The starting design is a nanobody that rests against a largely helical face of its target, phosphoribosylglycinamide formyltransferase from the Terrabacteria group.

Target sequence: MPNEVERIRALCLALPGVTEKLSHGEPTWFVKKSFVMFADHHHDDRLAFWCACTPEMQQAMIAAEPAKFFKPPYVGVRGWLGVYLDVPVDWDEVGDIVRQAYLLIAPKKLADQVT

Starting design: QVQLVESGGGLVQSGDSLRLSCTASGRISRFFLMGWYRQAPGKRRELVADIWFYGKTNYADSVKGRFTISRDNTKDTVYLQMNSLKPEDTAVYYCNAKAFGTGKNYWGKGTQVTVSS

A model of the two together, with the target as the first chain:
């Protein structure tokens, strides 16, 4: 099976205008600004990715499913969401989460292409 | 200003089915969570079912296996399929949506469901 980073990469690169760059040793995806960063044991002993989100949605998602979502360090105070990949993963759900992170960051012209 | 409009309520017999619709005046893709609440006379409003933008659904224990929530982004509509209705399902059913960004709640005006005998 493809490893988790390859699955996240595929989901990100399918979106318009996305580029990939290493950031602090982790694959990170940009649409002018970063919207997803892979987090392979980056801050803890967990496999995860971090993605753009809002404080209200971050808090609501963590409260509803704390086994799947967490507040990442550094960017979590701005509302970014941590998503665990070392638990059972529904990759369609992850795809929707990545897409929403993209739509939050992307310029309107690009965001309109994925609506 | 977003408006949520419920439809599909009515008077039915025990064991019947109904399908409620909640149509938004704008795009439902702007909401991270949409759902149905109900309030019977003399009772508090309670969650019936909700659906997250990423597909996760939740149901009250009293309706599990009988009710199904779904959404259609192309019609900007959320549905509640209610099967095997019981008199205790009698209530006003309200649509609720929480917006991305602010988390602002929007409520519909409600639709009456009455289940006899």
């Amino acid at each position: 099976m493809p490893n988790e980073v390859e699955r996240i990469r595929a989901l990100c690169l399918a979106l318009p205008g996305v580029t990939e760059k290493l950031s602090h040793g982790e694959p990170t995806w940009f649409v002018k600004k970063s919207f997803v960063m892979f987090a392979d044991h980056h801050h803890d002993d967990r496999l995860a990715f971090w993605c753009a989100c809002t404080p209200e949605m971050q808090q609501a998602m963590i409260a509803a499913e704390p086994a799947k979502f967490f507040k990442p360090p550094y960017v979590g105070v701005r509302g970014w969401l941590g998503v665990y990949l070392d638990v059972p993963v529904d990759w369609d759900e992850v795809g929707d989460i990545v897409r929403q992170a993209y739509l939050l960051i992307a310029p309107k012209k690009l965001a309109d292409q994925v609506t | 200003q977003v408006q949520l409009v419920e439809s599909g309520g009515g008077l039915v017999q025990s064991g019947d089915s109904l399908r409620l619709s909640c149509t938004a005046s704008g795009r439902i893709s702007r909401f991270f969570l949409m759902g149905w609440y109900r309030q019977a006379p003399g009772k508090r409003r309670e969650l019936v079912a909700d659906i997250w933008f990423y597909g996760k659904t939740n149901y009250a224990d009293s309706v599990k296996g009988r009710f199904t929530i779904s959404r259609d982004n192309t019609k900007d509509t959320v549905y509640l399929q209610m099967n095997s209705l019981k008199p205790e399902d009698t209530a006003v059913y309200y649509c609720n949506a929480k917006a991305f960004g602010t988390g602002k709640n929007y409520w519909g005006k409600g639709t009456q469901v009455t289940v006899s005998s």

The binder's CDR2 loop lays Trp52, Phe53 and Tyr54 across a nonpolar patch formed by target Met57, Ala60, Met61, Ala64, Phe69 and Ile97, while binder Tyr54 and Lys56 meet target Glu65. Binder Phe32 in CDR1 and Phe100 in CDR3 both lean on target Met57. Numbering is sequential along each chain and follows no antibody scheme. All structures and binding effects here are computed, not measured. Each design alters the running best, initially the starting design.

K56Y replaces the binder lysine that lies against target Glu65. The prediction is a large regression from the running best. No reliable pose emerges, but losing a positive charge beside a carboxylate is a plausible cause.

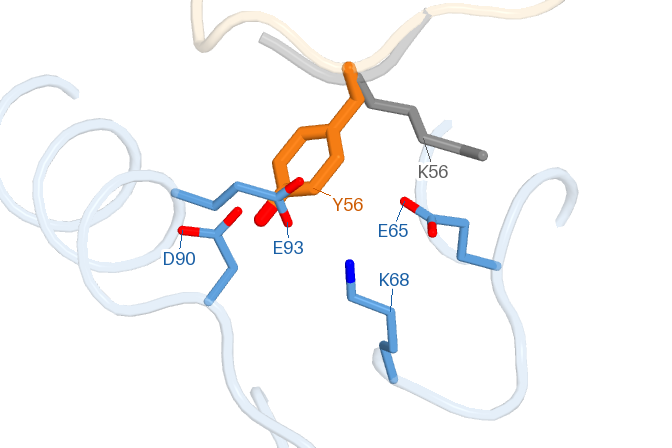
K56Y laid onto the earlier pose, with the old side chain gray, the new one orange, and target Glu65, Lys68, Asp90 and Glu93 blue. Only one of the repeated predictions is pictured each time, with dashes for its possible hydrogen bonds; some don't hold up in repeat predictions, and the text doesn't count them.

The change Y54W enlarges a binder residue that touches target Met61, Phe69, Glu93 and Ile97 and hydrogen-bonds to Glu65. The computed outcome is a steep decline in binding. The binder cannot be placed with confidence; the indole may be too broad and hold its hydrogen-bond donor in an unsuitable position.

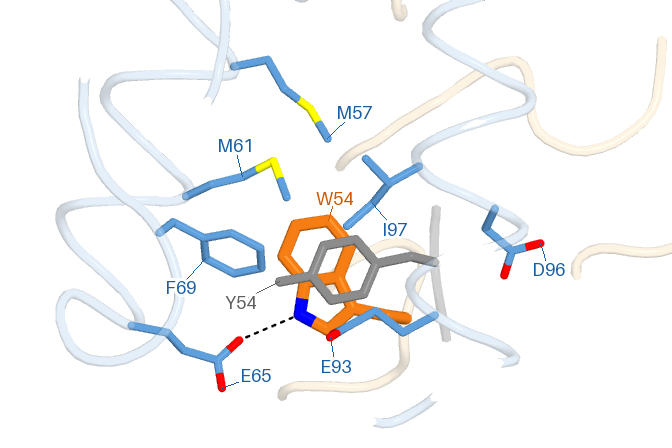
Y54W among target Met61, Glu65, Phe69, Glu93 and Ile97.

F32Y/Y54F adds a hydroxyl to the ring on target Met57 and Ala60 and removes the one bonded to target Glu65. Together they sharply lower predicted affinity, leaving the pose uncertain. The lost hydrogen bond is a suspect, although this design alone cannot separate the changes.

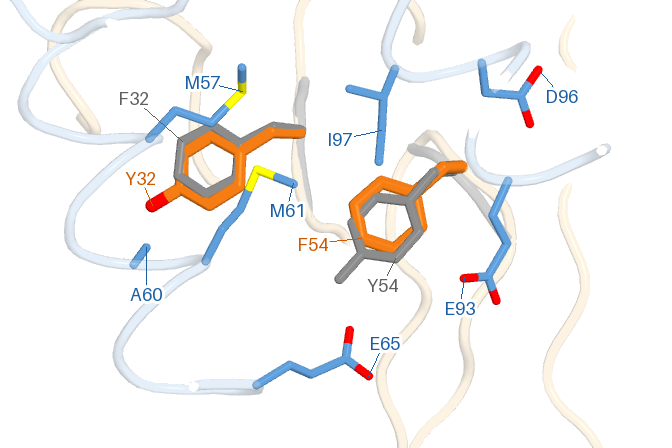
F32Y/Y54F laid onto the earlier pose, near target Met57, Ala60, Met61 and Glu65.

In the Y54R/K56I variant, which replaces both binder residues touching target Glu65, modelled recognition is much poorer. No dependable interface forms. Arginine keeps a positive charge in the loop, but apparently cannot make up for losing both the ring and the lysine.

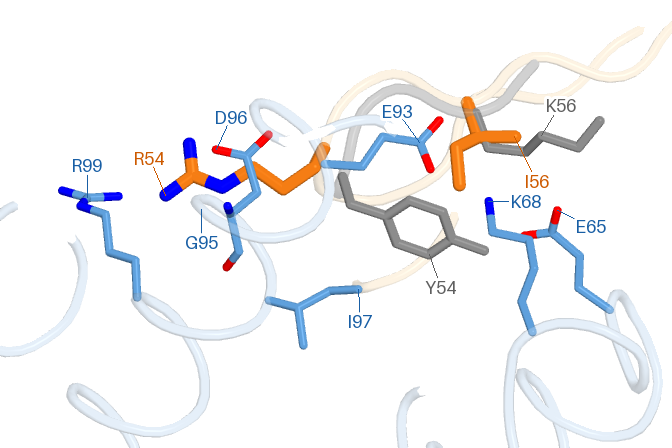
Y54R/K56I laid onto the earlier pose, near target Glu65, Glu93, Asp96 and Ile97.

F32L trades the ring on target Met57 and Ala60 for a branched aliphatic chain. Predicted binding falls far below the running best, and the contacts are unresolved. Leucine is also nonpolar, so the reach or flat face of the ring probably matters.

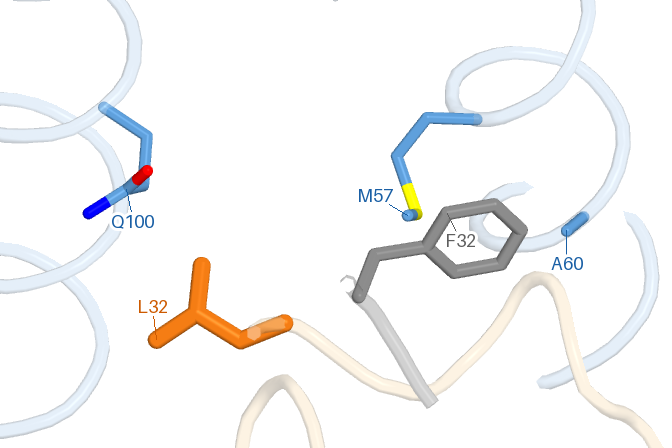
F32L beside target Met57, Ala60 and Gln100.

The change F53Y adds a hydroxyl to the ring lodged among target Met57, Met61, Ile97 and Gln100. The expected result is a large decline in binding. No pose is trustworthy, perhaps because this mostly nonpolar site has little room for a hydroxyl and cannot repay its loss of water.

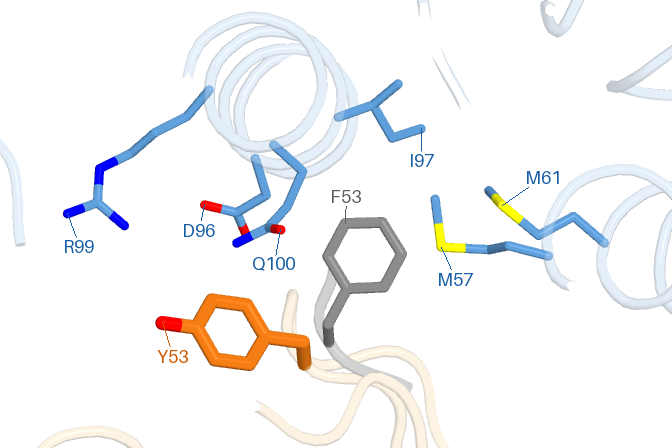
F53Y laid onto the earlier pose, among target Met57, Met61, Ile97 and Gln100.

Y54S shrinks the residue spanning target Met61, Glu65, Phe69, Glu93 and Ile97. It greatly lowers computed affinity, and the binder finds no clear placement. Serine retains a hydroxyl but is probably too short to reach the glutamate or cover the nonpolar surface.

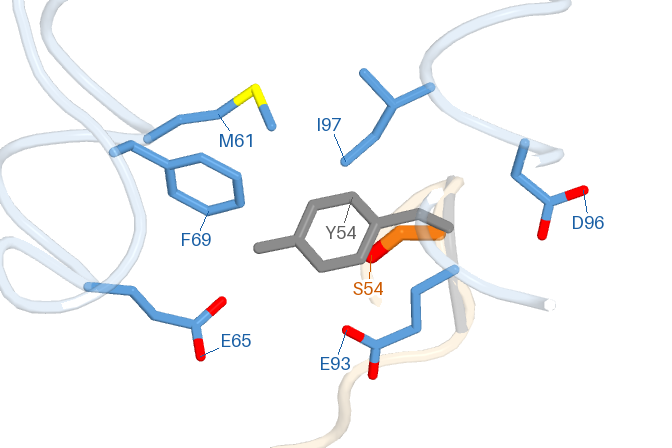
Y54S laid onto the earlier pose, near target Met61, Glu65, Phe69 and Ile97.

The F53H/G101N variant alters the ring among target Met57, Met61, Ile97 and Gln100, along with a glycine that grazes target Thr54 and Glu56. Predicted recognition is far poorer, with no settled pose. Polar histidine may suit the methionines badly, but either change could be responsible.

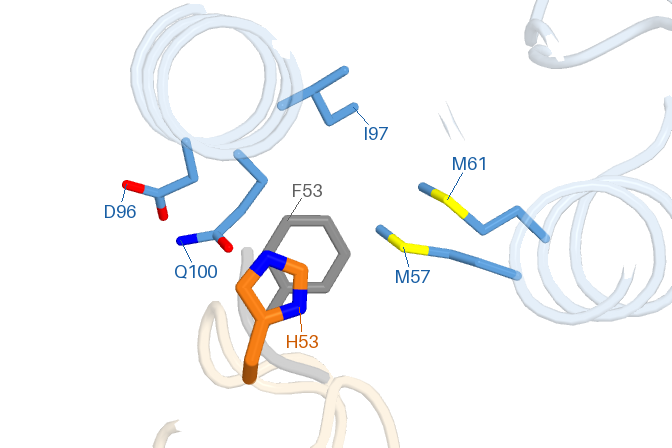
F53H among target Met57, Met61, Ile97 and Gln100.

F32L/F53L replaces two rings that share target Met57, one also touching Ala60 and the other Met61, Ile97 and Gln100. The prediction is a severe regression without a credible interface. Since F32L is already damaging alone, little can be learned about F53L.

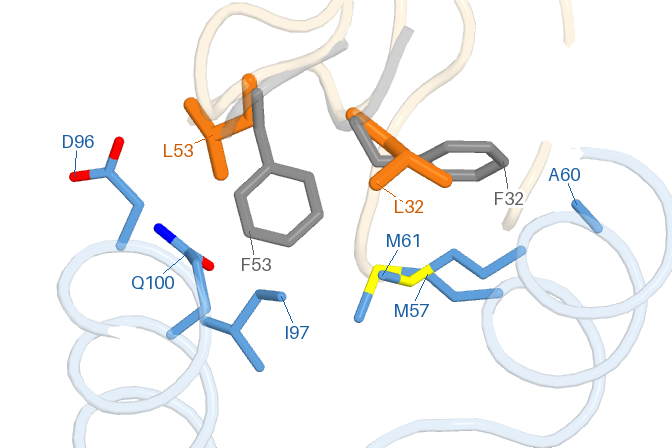
F32L/F53L laid onto the earlier pose, near target Met57, Ala60, Met61 and Ile97.

The change G101L adds a side chain where the binder skims target Thr54 and Glu56. Computed binding is about the same, and the change is not kept. The leucine only brushes target Leu104, presumably burying too little surface to matter.

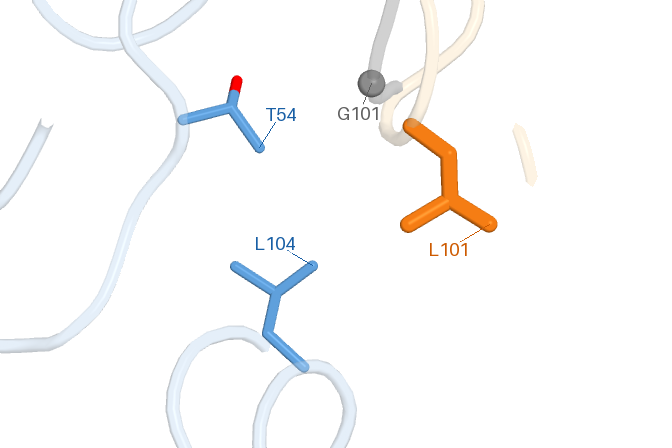
G101L near target Thr54 and Leu104.

Y54N/K56R exchanges the tyrosine and lysine that meet target Glu65. It lowers predicted affinity substantially, and the pose is indeterminate. The charge is conserved, so loss of the ring seems the likelier cause, though neither change is isolated.

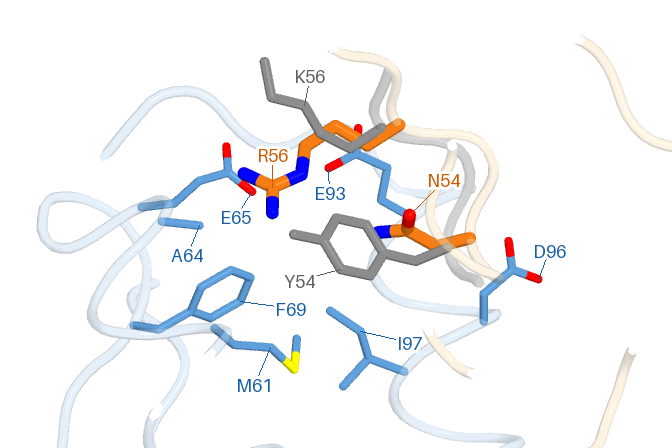
Y54N/K56R laid onto the earlier pose, near target Met61, Glu65, Phe69 and Glu93.

In the F32Y variant, the ring on target Met57 and Ala60 gains a hydroxyl. Modelled recognition is better, and this design becomes the running best. Binder Tyr32 stays on target Met57 and now touches and hydrogen-bonds to Glu56, so the gain may come from adding a polar contact while retaining the ring. This also points to Y54F as the liability in F32Y/Y54F.

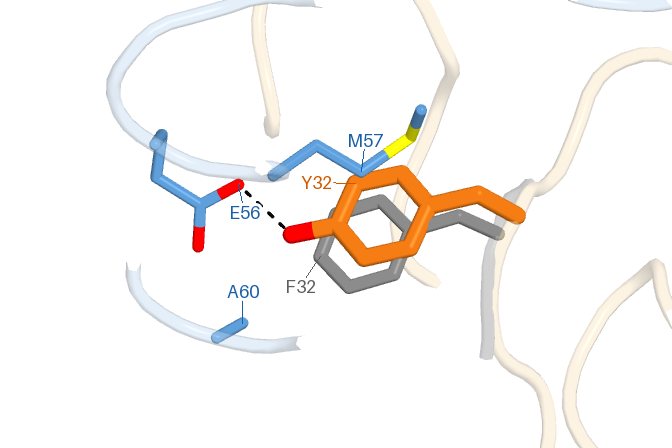
F32Y beside target Glu56, Met57 and Ala60.

G101E, made with F32Y in place, puts an acid where glycine lightly touches target Thr54. The prediction is essentially level with the running best, which stands. The glutamate has no persistent partner on the target and probably faces solvent.

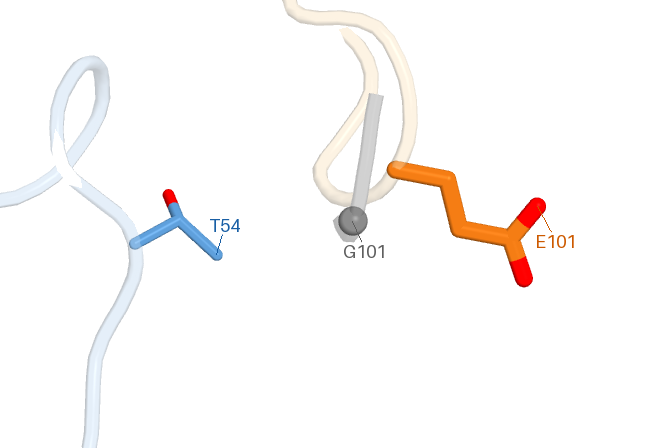
G101E near target Thr54.

The change G103F places a ring at a binder glycine in faint contact with target Glu56. The computed outcome is a large decline in binding, with no reliable pose. The ring may crowd the interface, or CDR3 may need the backbone freedom of glycine here.

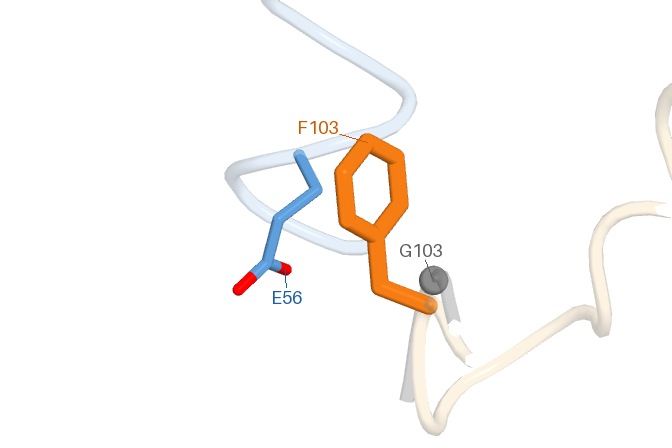
G103F near target Glu56.

K98G removes a binder side chain that makes no lasting contact with the target. It sharply lowers expected affinity and leaves the placement uncertain. Target contacts do not explain this; the lysine may help hold CDR3 in shape.

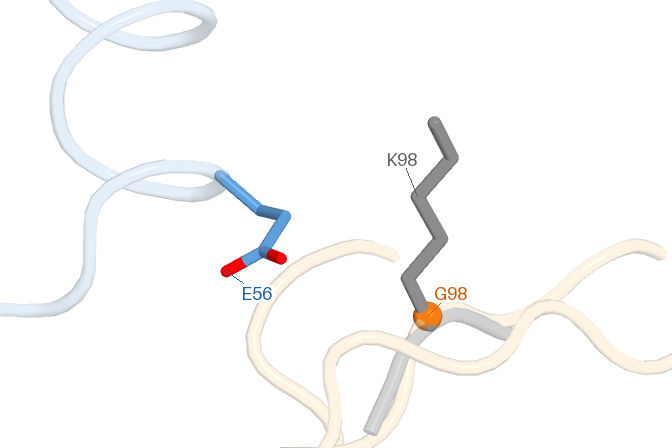
K98G shown with target Glu56.

The W52F/G101E variant has a smaller ring on target Ala60, Met61 and Ala64, and an acid in place of the glycine skirting target Thr54. Predicted recognition is better, and both changes join F32Y in the running best. Binder Phe52 keeps the same partners, Glu101 has no steady one, and Tyr32 loses its hydrogen bond to target Glu56. Because G101E alone is neutral, W52F probably supplies the gain, perhaps by fitting the helix surface more comfortably.

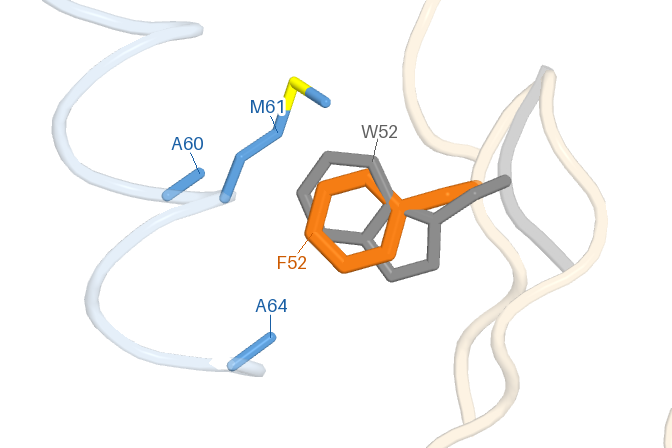
W52F against target Ala60, Met61 and Ala64.

F100A reduces the binder ring on target Met57 and Gln100 to a methyl side chain. The prediction is a large improvement on the running best, and the change is kept. The backbone of binder Ala100 now hydrogen-bonds to target Thr54, and that of binder Ser29 to target Gln100. Binder Tyr32 gains contact with target Ala60, and binder Glu101 settles against target Leu104. Gains so widely spread suggest that the ring had kept CDR1 and CDR3 from seating closely.

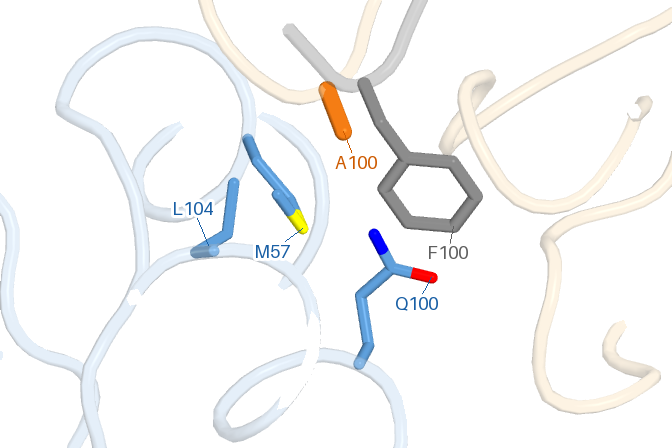
F100A near target Met57, Gln100 and Leu104.

The best design overall is F32Y/W52F/F100A/G101E, with a confidently modelled interface and far better predicted binding than the start.

Final design: QVQLVESGGGLVQSGDSLRLSCTASGRISRFYLMGWYRQAPGKRRELVADIFFYGKTNYADSVKGRFTISRDNTKDTVYLQMNSLKPEDTAVYYCNAKAAETGKNYWGKGTQVTVSS

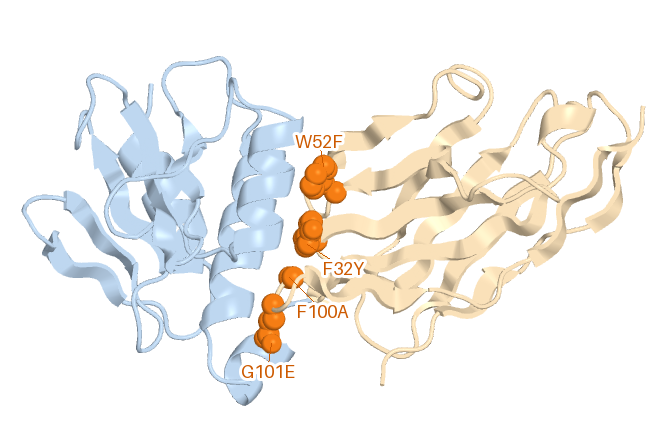
The final complex, with the target pale blue, the binder pale orange and the side chains of F32Y/W52F/F100A/G101E as orange spheres.

The predictions favor a binder that covers the target's patch around Met57, Met61 and Ile97 with well-fitted aromatic rings, which pack readily against flexible, polarizable methionines. Binder position 32 does best with tyrosine, even though its hydrogen bond does not persist, and position 52 appears to prefer phenylalanine to tryptophan. Position 53 favors phenylalanine without an added hydroxyl. Position 54 favors tyrosine, which combines nonpolar packing with a hydrogen bond to target Glu65, and position 56 favors lysine beside that same acid.

Around this core, the predictions favor a small residue at binder position 100, which seems to let the backbone reach target Thr54 and Gln100. Binder position 101 tolerates glycine, leucine or glutamate. Binder Arg30 forms a salt bridge with target Asp112 but lies near the like charge of target Lys108, and its net value is untested. The predictions disfavor replacing the binder's rings at 32, 53 and 54 with aliphatic or small polar side chains, adding a bulky ring at Gly103, or reducing Lys98 to glycine.